# Minibinder mutants against a Desulfovibrionaceae Hpt domain

An arginine stands out on one helix of the target, an Hpt domain protein from Desulfovibrionaceae. Its long side chain offers both a nonpolar surface and a charged tip, and the starting 78-residue minibinder meets it with hydrophobic, polar and acidic residues.

Target sequence: MEKEIVDSKFLESMADRRPFMKRMFTVFISQEPKRIQNIRDALTSGDVEKLRHLAHSLKGGAATIGVERVRDCCLQLENACRAGDLHSALALMDHLEEEMRHAYEFMFNYLAEH

Starting binder sequence: GFEEVKKVAKDKGISVPEVLANLIEDLLNKASSMTKEEKDKQVKEIKELIERYKKLEPDKSGKYLFILEFLESLGKEN

That arginine is target Arg23, and the binder faces its site with helices 2 and 4. All structures and binding outcomes here are computed, and none is measured. Mutations are always in the binder, and each mutant is compared with the parent sequence, meaning the best design up to that point.

## 1. E25L+K63Q+S73D

At a glance, E25L+K63Q+S73D seems to hurt predicted binding. In the parent sequence, Glu25 forms a salt bridge with target Arg17, Lys63 rests on target Gly60, and Ser73 hydrogen-bonds to target Arg23. The mutant has no reliable pose. Leucine cannot keep the salt bridge, a plausible cost, though the mutations are not separated here.

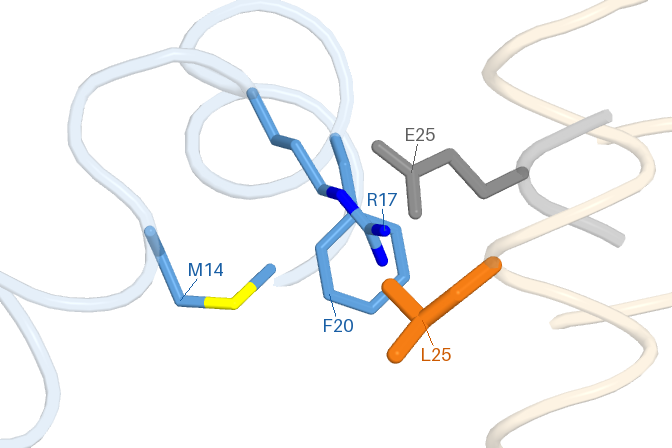
E25L near target Met14, Arg17 and Phe20, with the old side chain gray, the new one orange and target residues blue. These views use one predicted model apiece and draw its polar contacts as dashes; the text follows the consensus of the predictions, so the two can differ.

## 2. F66V+I67L+E69D

As modelled, F66V+I67L+E69D is a large loss for binding. Binder Phe66 normally nestles among target Met24, Phe28, Gly61, Thr64 and Ile65, binder Glu69 pairs with target Arg35, and binder Ile67 has no consistent partner. The mutant cannot be placed with confidence, but valine probably underfills the pocket.

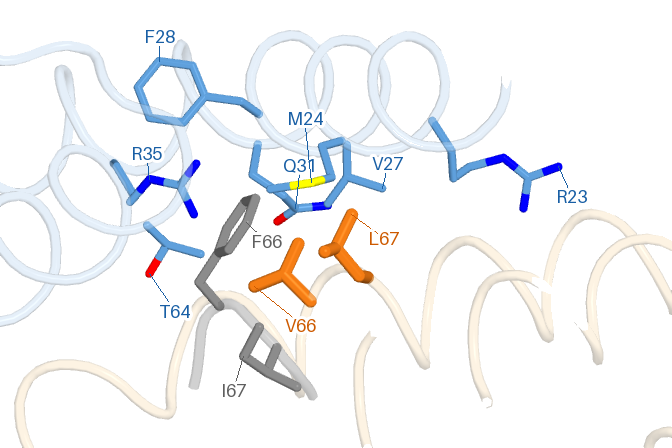
F66V and I67L, overlaid on the parent pose, near target Met24, Val27, Phe28 and Thr64.

## 3. D59S+K63L+F70S

In predicted binding, the D59S+K63L+F70S mutant is severely impaired. Binder Phe70 lies against target Phe20, Arg23 and Met24 in the parent, while binder Asp59 only grazes target His56. No dependable pose emerges. Polar serine may suit the hydrophobic patch poorly, though either other mutation could contribute.

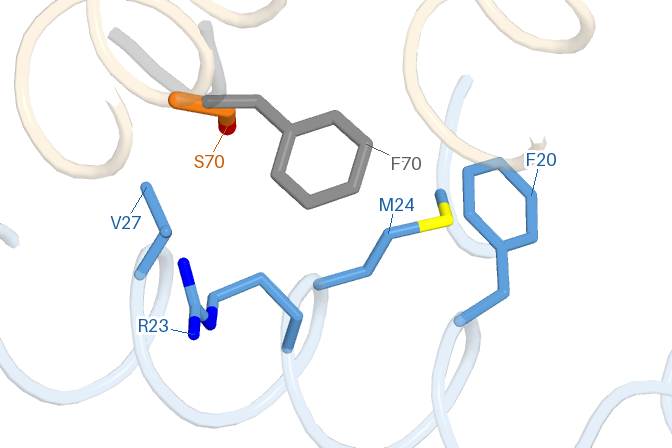
F70S, overlaid on the parent pose, near target Phe20, Arg23, Met24 and Val27.

## 4. N22D+P58I+K63M

Here N22D+P58I+K63M sharply lowers predicted binding. It alters binder Asn22, which hydrogen-bonds to target Arg17, replaces a loop proline near target His56, and removes the charge lying over target Gly60. The new pose is uncertain, and the old contacts do not explain so large a drop.

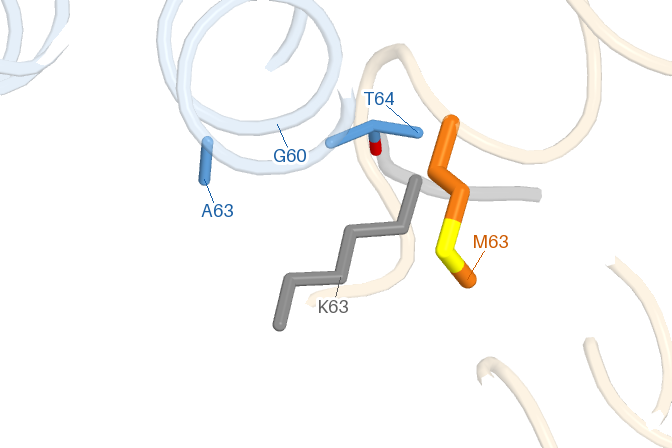
K63M, overlaid on the parent pose, near target Gly60, Ala63 and Thr64.

## 5. E25D+E69Y+L74A

By the model's reckoning, E25D+E69Y+L74A is a much weaker binder than the parent sequence. Both replaced glutamates form salt bridges, to target Arg17 and Arg35 respectively, whereas binder Leu74 just brushes target Arg23. The mutant's placement is unresolved, but shortening one acid and removing the other may undo both pairings.

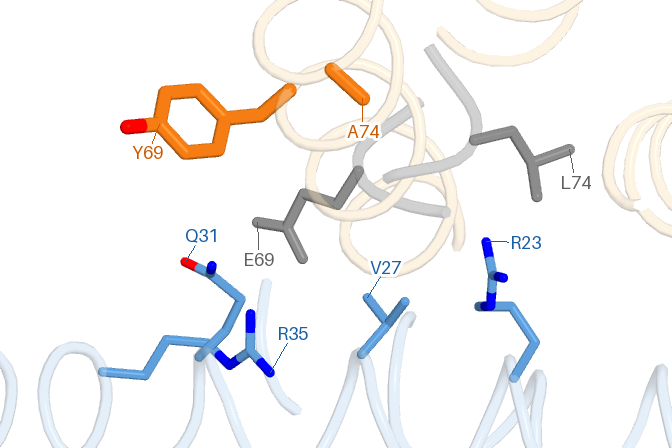
E69Y and L74A, overlaid on the parent pose, near target Arg23, Gln31 and Arg35.

## 6. D59Y

On a first reading, D59Y seems to hurt predicted binding badly. Binder Asp59 sits in a loop and hardly meets target His56, and the mutant has no trustworthy pose, so contacts leave the result unexplained. Tyrosine may be too bulky, or aspartate may help shape the loop before helix 4.

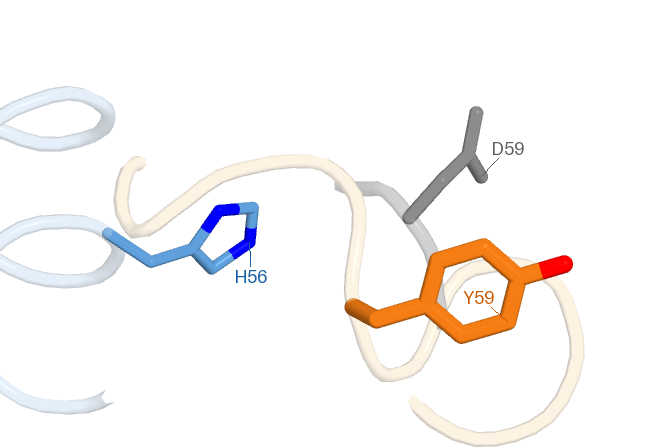
D59Y, overlaid on the parent pose, near target His56.

## 7. N22G+K63Q+S73D

In the model's view, N22G+K63Q+S73D is a non-event for binding. Binder Gly22 gives up the hydrogen bond to target Arg17, while binder Gln63 stays against target Gly60. Binder Asp73 makes a salt bridge and a backbone hydrogen bond with target Arg23 and touches target Val27, but binder Glu69 now sits near the like-charged target Glu32. Gains and losses may cancel, and the starting design remains the parent.

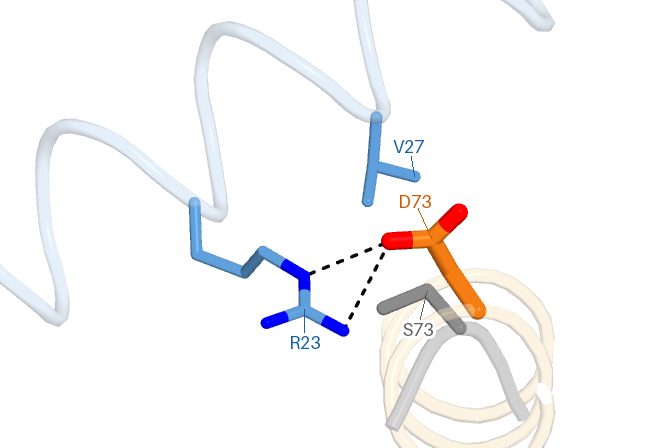
S73D beside target Arg23 and Val27.

## 8. E25W+K63F+E69D

Binding-wise, E25W+K63F+E69D is predicted to be heavily impaired. Large aromatics replace the side chains that meet target Arg17 and Gly60, and the acid facing target Arg35 is shortened. With no credible pose, lost charge pairing and crowding are both possible causes.

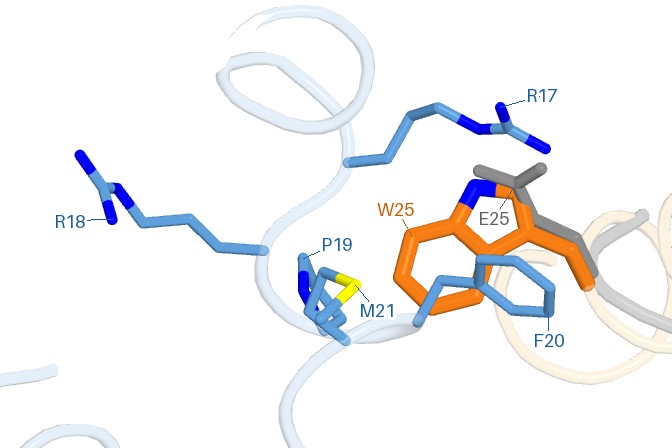
E25W, overlaid on the parent pose, near target Arg17, Pro19 and Phe20.

## 9. F70P

Here F70P greatly lowers computed binding. The ring that covers target Phe20, Arg23 and Met24 is gone, and the complex is no longer well defined. Proline lacks the backbone NH that a helix uses, so it probably distorts binder helix 4 as well.

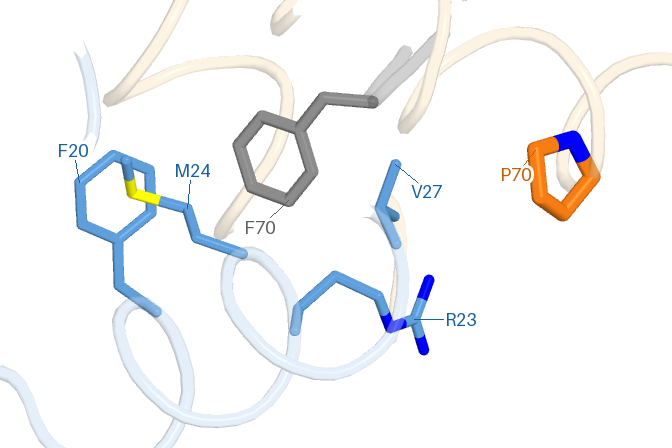
F70P, overlaid on the parent pose, near target Phe20, Arg23 and Met24.

## 10. E25P+K63Q+S73D

The model rates E25P+K63Q+S73D a weaker binder than the parent sequence. Proline cannot pair with target Arg17 and may bend binder helix 2, though no firm pose shows this. K63Q+S73D is tolerated alongside N22G, so suspicion falls on position 25, both here and in mutant 1.

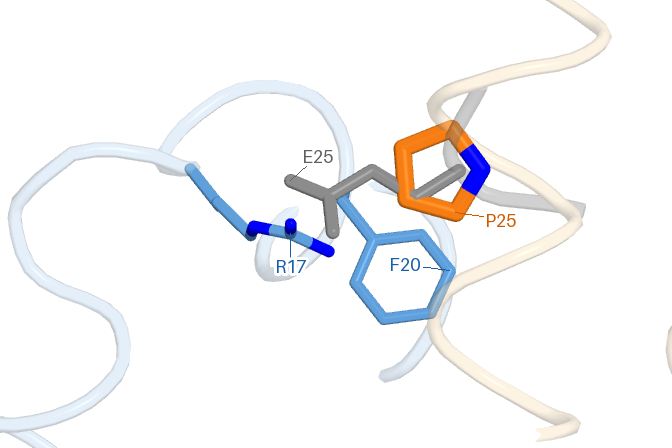
E25P beside target Arg17 and Phe20.

## 11. E77D

At a glance, E77D seems to help predicted binding. Binder Asp77, in the C-terminal loop, keeps the salt bridge that glutamate makes with target Arg23. Elsewhere, binder Ala21 gains contact with target Phe20, and binder Phe66 with target Val27. The shorter acid may let the helices settle closer. This mutant becomes the parent sequence.

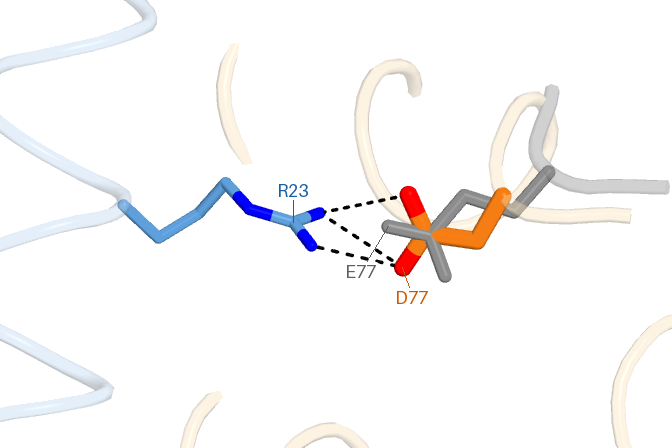
E77D beside target Arg23.

## 12. G62H+F66Y+E69V

As modelled, G62H+F66Y+E69V is a major loss for binding. In the parent, Gly62 skims target His56, Ser57, Gly60 and Gly61, Phe66 fills its pocket, and Glu69 meets target Gln31 and Arg35. The mutant has no reliable pose. Crowding by histidine, a buried tyrosine hydroxyl or the missing salt bridge could each be responsible.

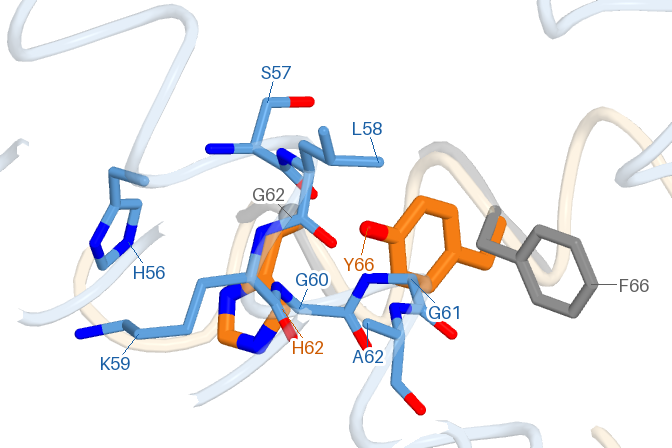
F66Y and G62H, overlaid on the parent pose, near target His56, Ser57, Gly60 and Gly61.

## 13. E25I

In predicted binding, the E25I mutant is severely impaired. Binder Glu25 lies along target Arg17 and Phe20 and pairs with the arginine's charge, whereas isoleucine yields no dependable pose. This lone mutation supports the inference that hydrophobic contact cannot substitute for the acid.

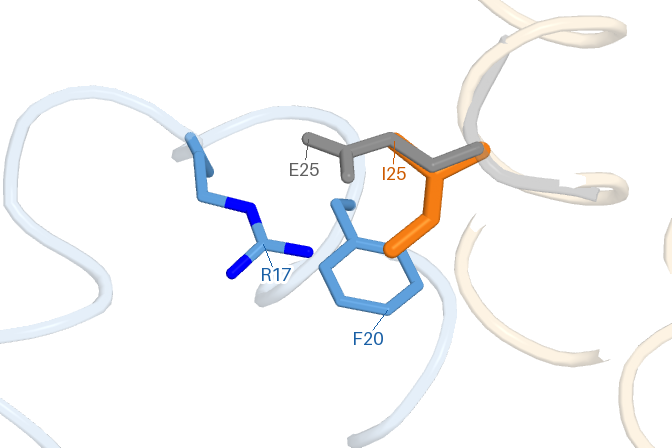
E25I, overlaid on the parent pose, near target Arg17 and Phe20.

## 14. L65E+I67L+F70V

Here L65E+I67L+F70V greatly raises predicted binding. Binder Glu65 hydrogen-bonds to target Ser57, which leucine only grazes, and binder residue 67 remains marginal to target Thr64. Binder Val70 keeps contact with target Met24 and trades target Phe20 and Arg23 for Val27, which binder Phe66 lets go.

Binder Ile24 and Leu28 now reach target Phe20, suggesting that the smaller valine makes room for helix 2. No mutation is isolated, so the credit belongs to the set. All three join E77D in the new parent sequence.

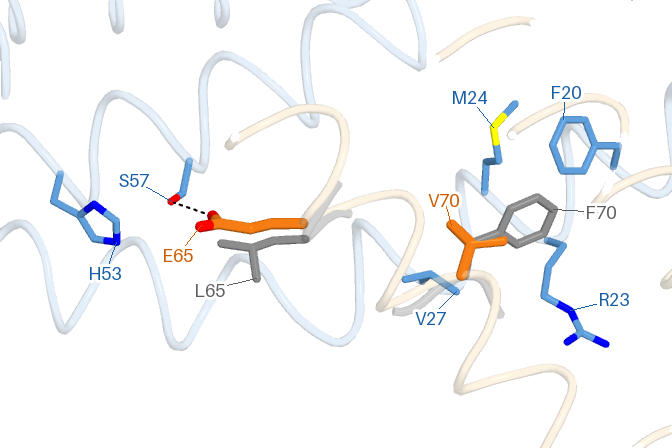
F70V and L65E near target Phe20, Met24, Val27 and Ser57.

## 15. L74Y

By the model's reckoning, L74Y is a weaker binder than the parent sequence. Leucine and tyrosine alike make only glancing contact with target Arg23 from helix 4, so the contacts do not account for the decline.

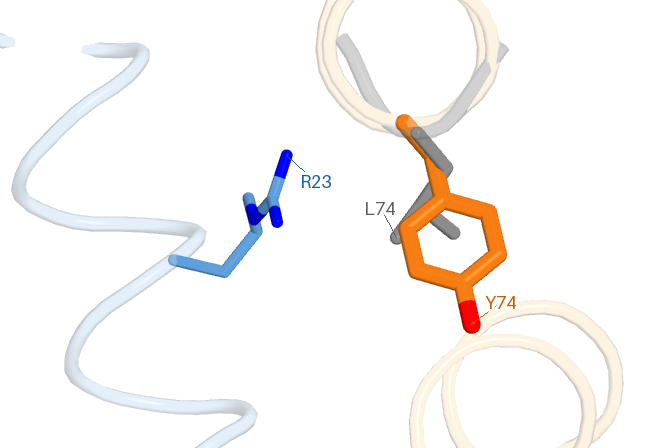
L74Y beside target Arg23.

## 16. E65D

On a first reading, E65D seems neutral for predicted binding. The shorter acid loses the hydrogen bond to target Ser57, and binder Glu69 leaves target Gln31. In possible compensation, binder Asp59 gains a backbone hydrogen bond with target His56, and binder Phe66 regains target Val27. The parent sequence keeps Glu65.

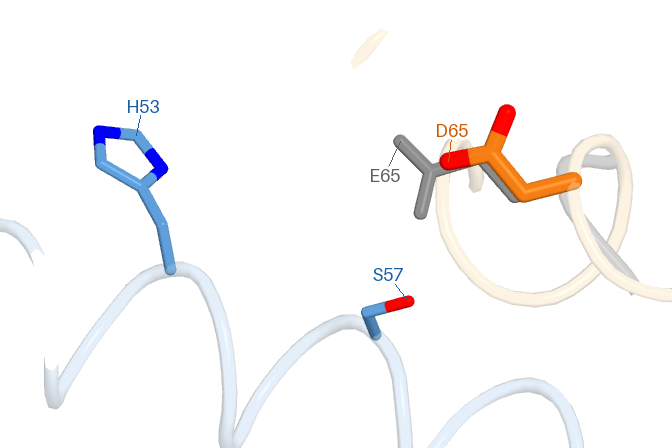
E65D beside target His53 and Ser57.

## 17. G62S+L67I+S73N

In the model's view, G62S+L67I+S73N is a large loss for binding. Binder Ser62 presses on target His56 and Ser57 in place of glycine's backbone hydrogen bond to His56. Binder Ser61 also loses its hydrogen bond to that histidine, and binder Lys63 leaves target Gly60.

Binder Asn73 still hydrogen-bonds to target Arg23 and adds contact with target Val27, but lacks serine's backbone bond. Binder Ile67 stays peripheral. The losses cluster around position 62, hinting that even a small side chain there displaces the helix.

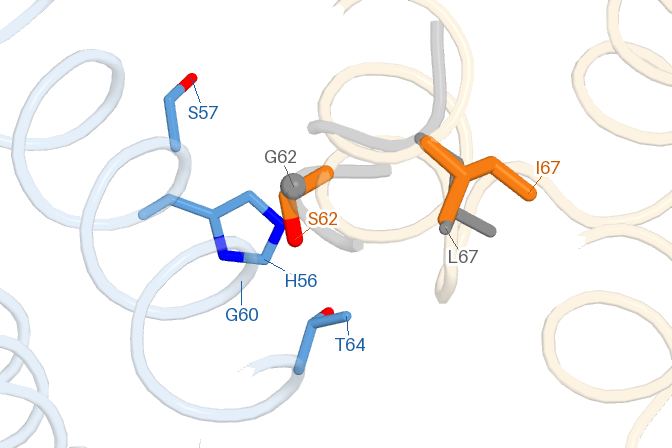
G62S and L67I near target His56, Ser57, Gly60 and Thr64.

## 18. G62L+F66I+S73E

Binding-wise, G62L+F66I+S73E is predicted to be greatly impaired. It adds bulk where binder Gly62 bonds to target His56, removes the ring beside target Phe28, and lengthens the residue facing target Arg23. No convincing pose results. Crowding and a poorly filled pocket would fit the other mutants at positions 62 and 66.

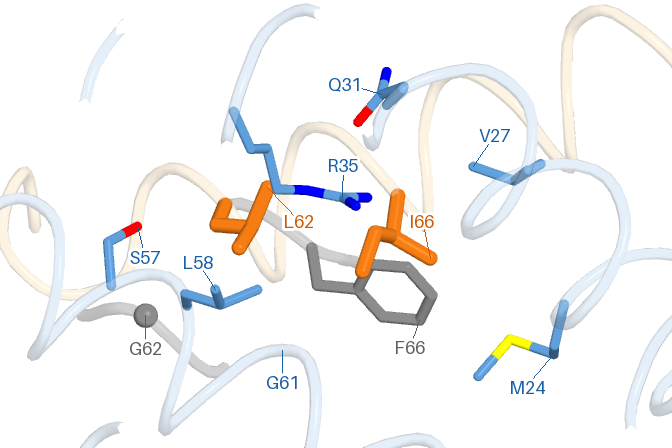
F66I and G62L, overlaid on the parent pose, near target Met24, Val27, Ser57 and Gly61.

## The best design

Mutant 14 is best overall. It carries L65E+I67L+F70V+E77D and is predicted to bind far better than the starting design, with a confidently modelled interface.

Final binder sequence: GFEEVKKVAKDKGISVPEVLANLIEDLLNKASSMTKEEKDKQVKEIKELIERYKKLEPDKSGKYEFLLEVLESLGKDN

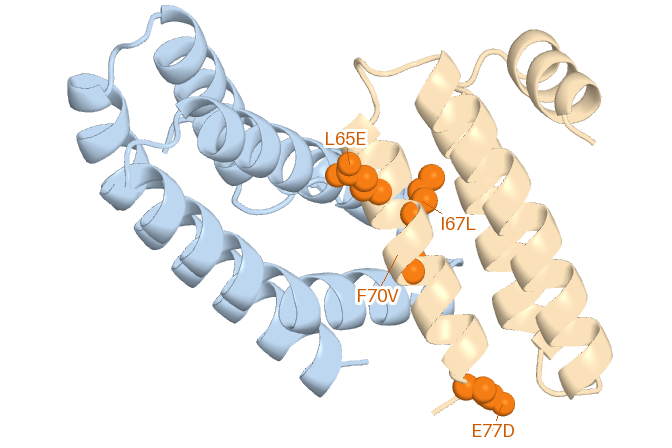
The final complex, with the target pale blue, the binder pale orange and side chains that differ from the start as orange spheres.

## What this target wants from a binder

The predictions favor a hydrophobic center flanked by acids. Binder Phe66 fills the pocket around target Met24, Phe28 and Ile65. A small hydrophobic residue at binder position 70 accompanies coverage of target Phe20 by binder Ala21, Ile24 and Leu28. Around this center, binder Glu25 pairs with target Arg17 and binder Glu69 with target Arg35. Near target Arg23, the models favor a hydrogen-bonding residue at binder position 73 and aspartate over glutamate at 77. Binder Gly62 allows a close approach to target His56, and either acid serves at binder position 65.

Single mutations argue against isoleucine at binder position 25, proline at 70 and tyrosine at 59 or 74. Less directly, since the evidence comes from combined mutations, the predictions also favor keeping Phe66 and Glu69 in the binder and avoiding any side chain at its position 62.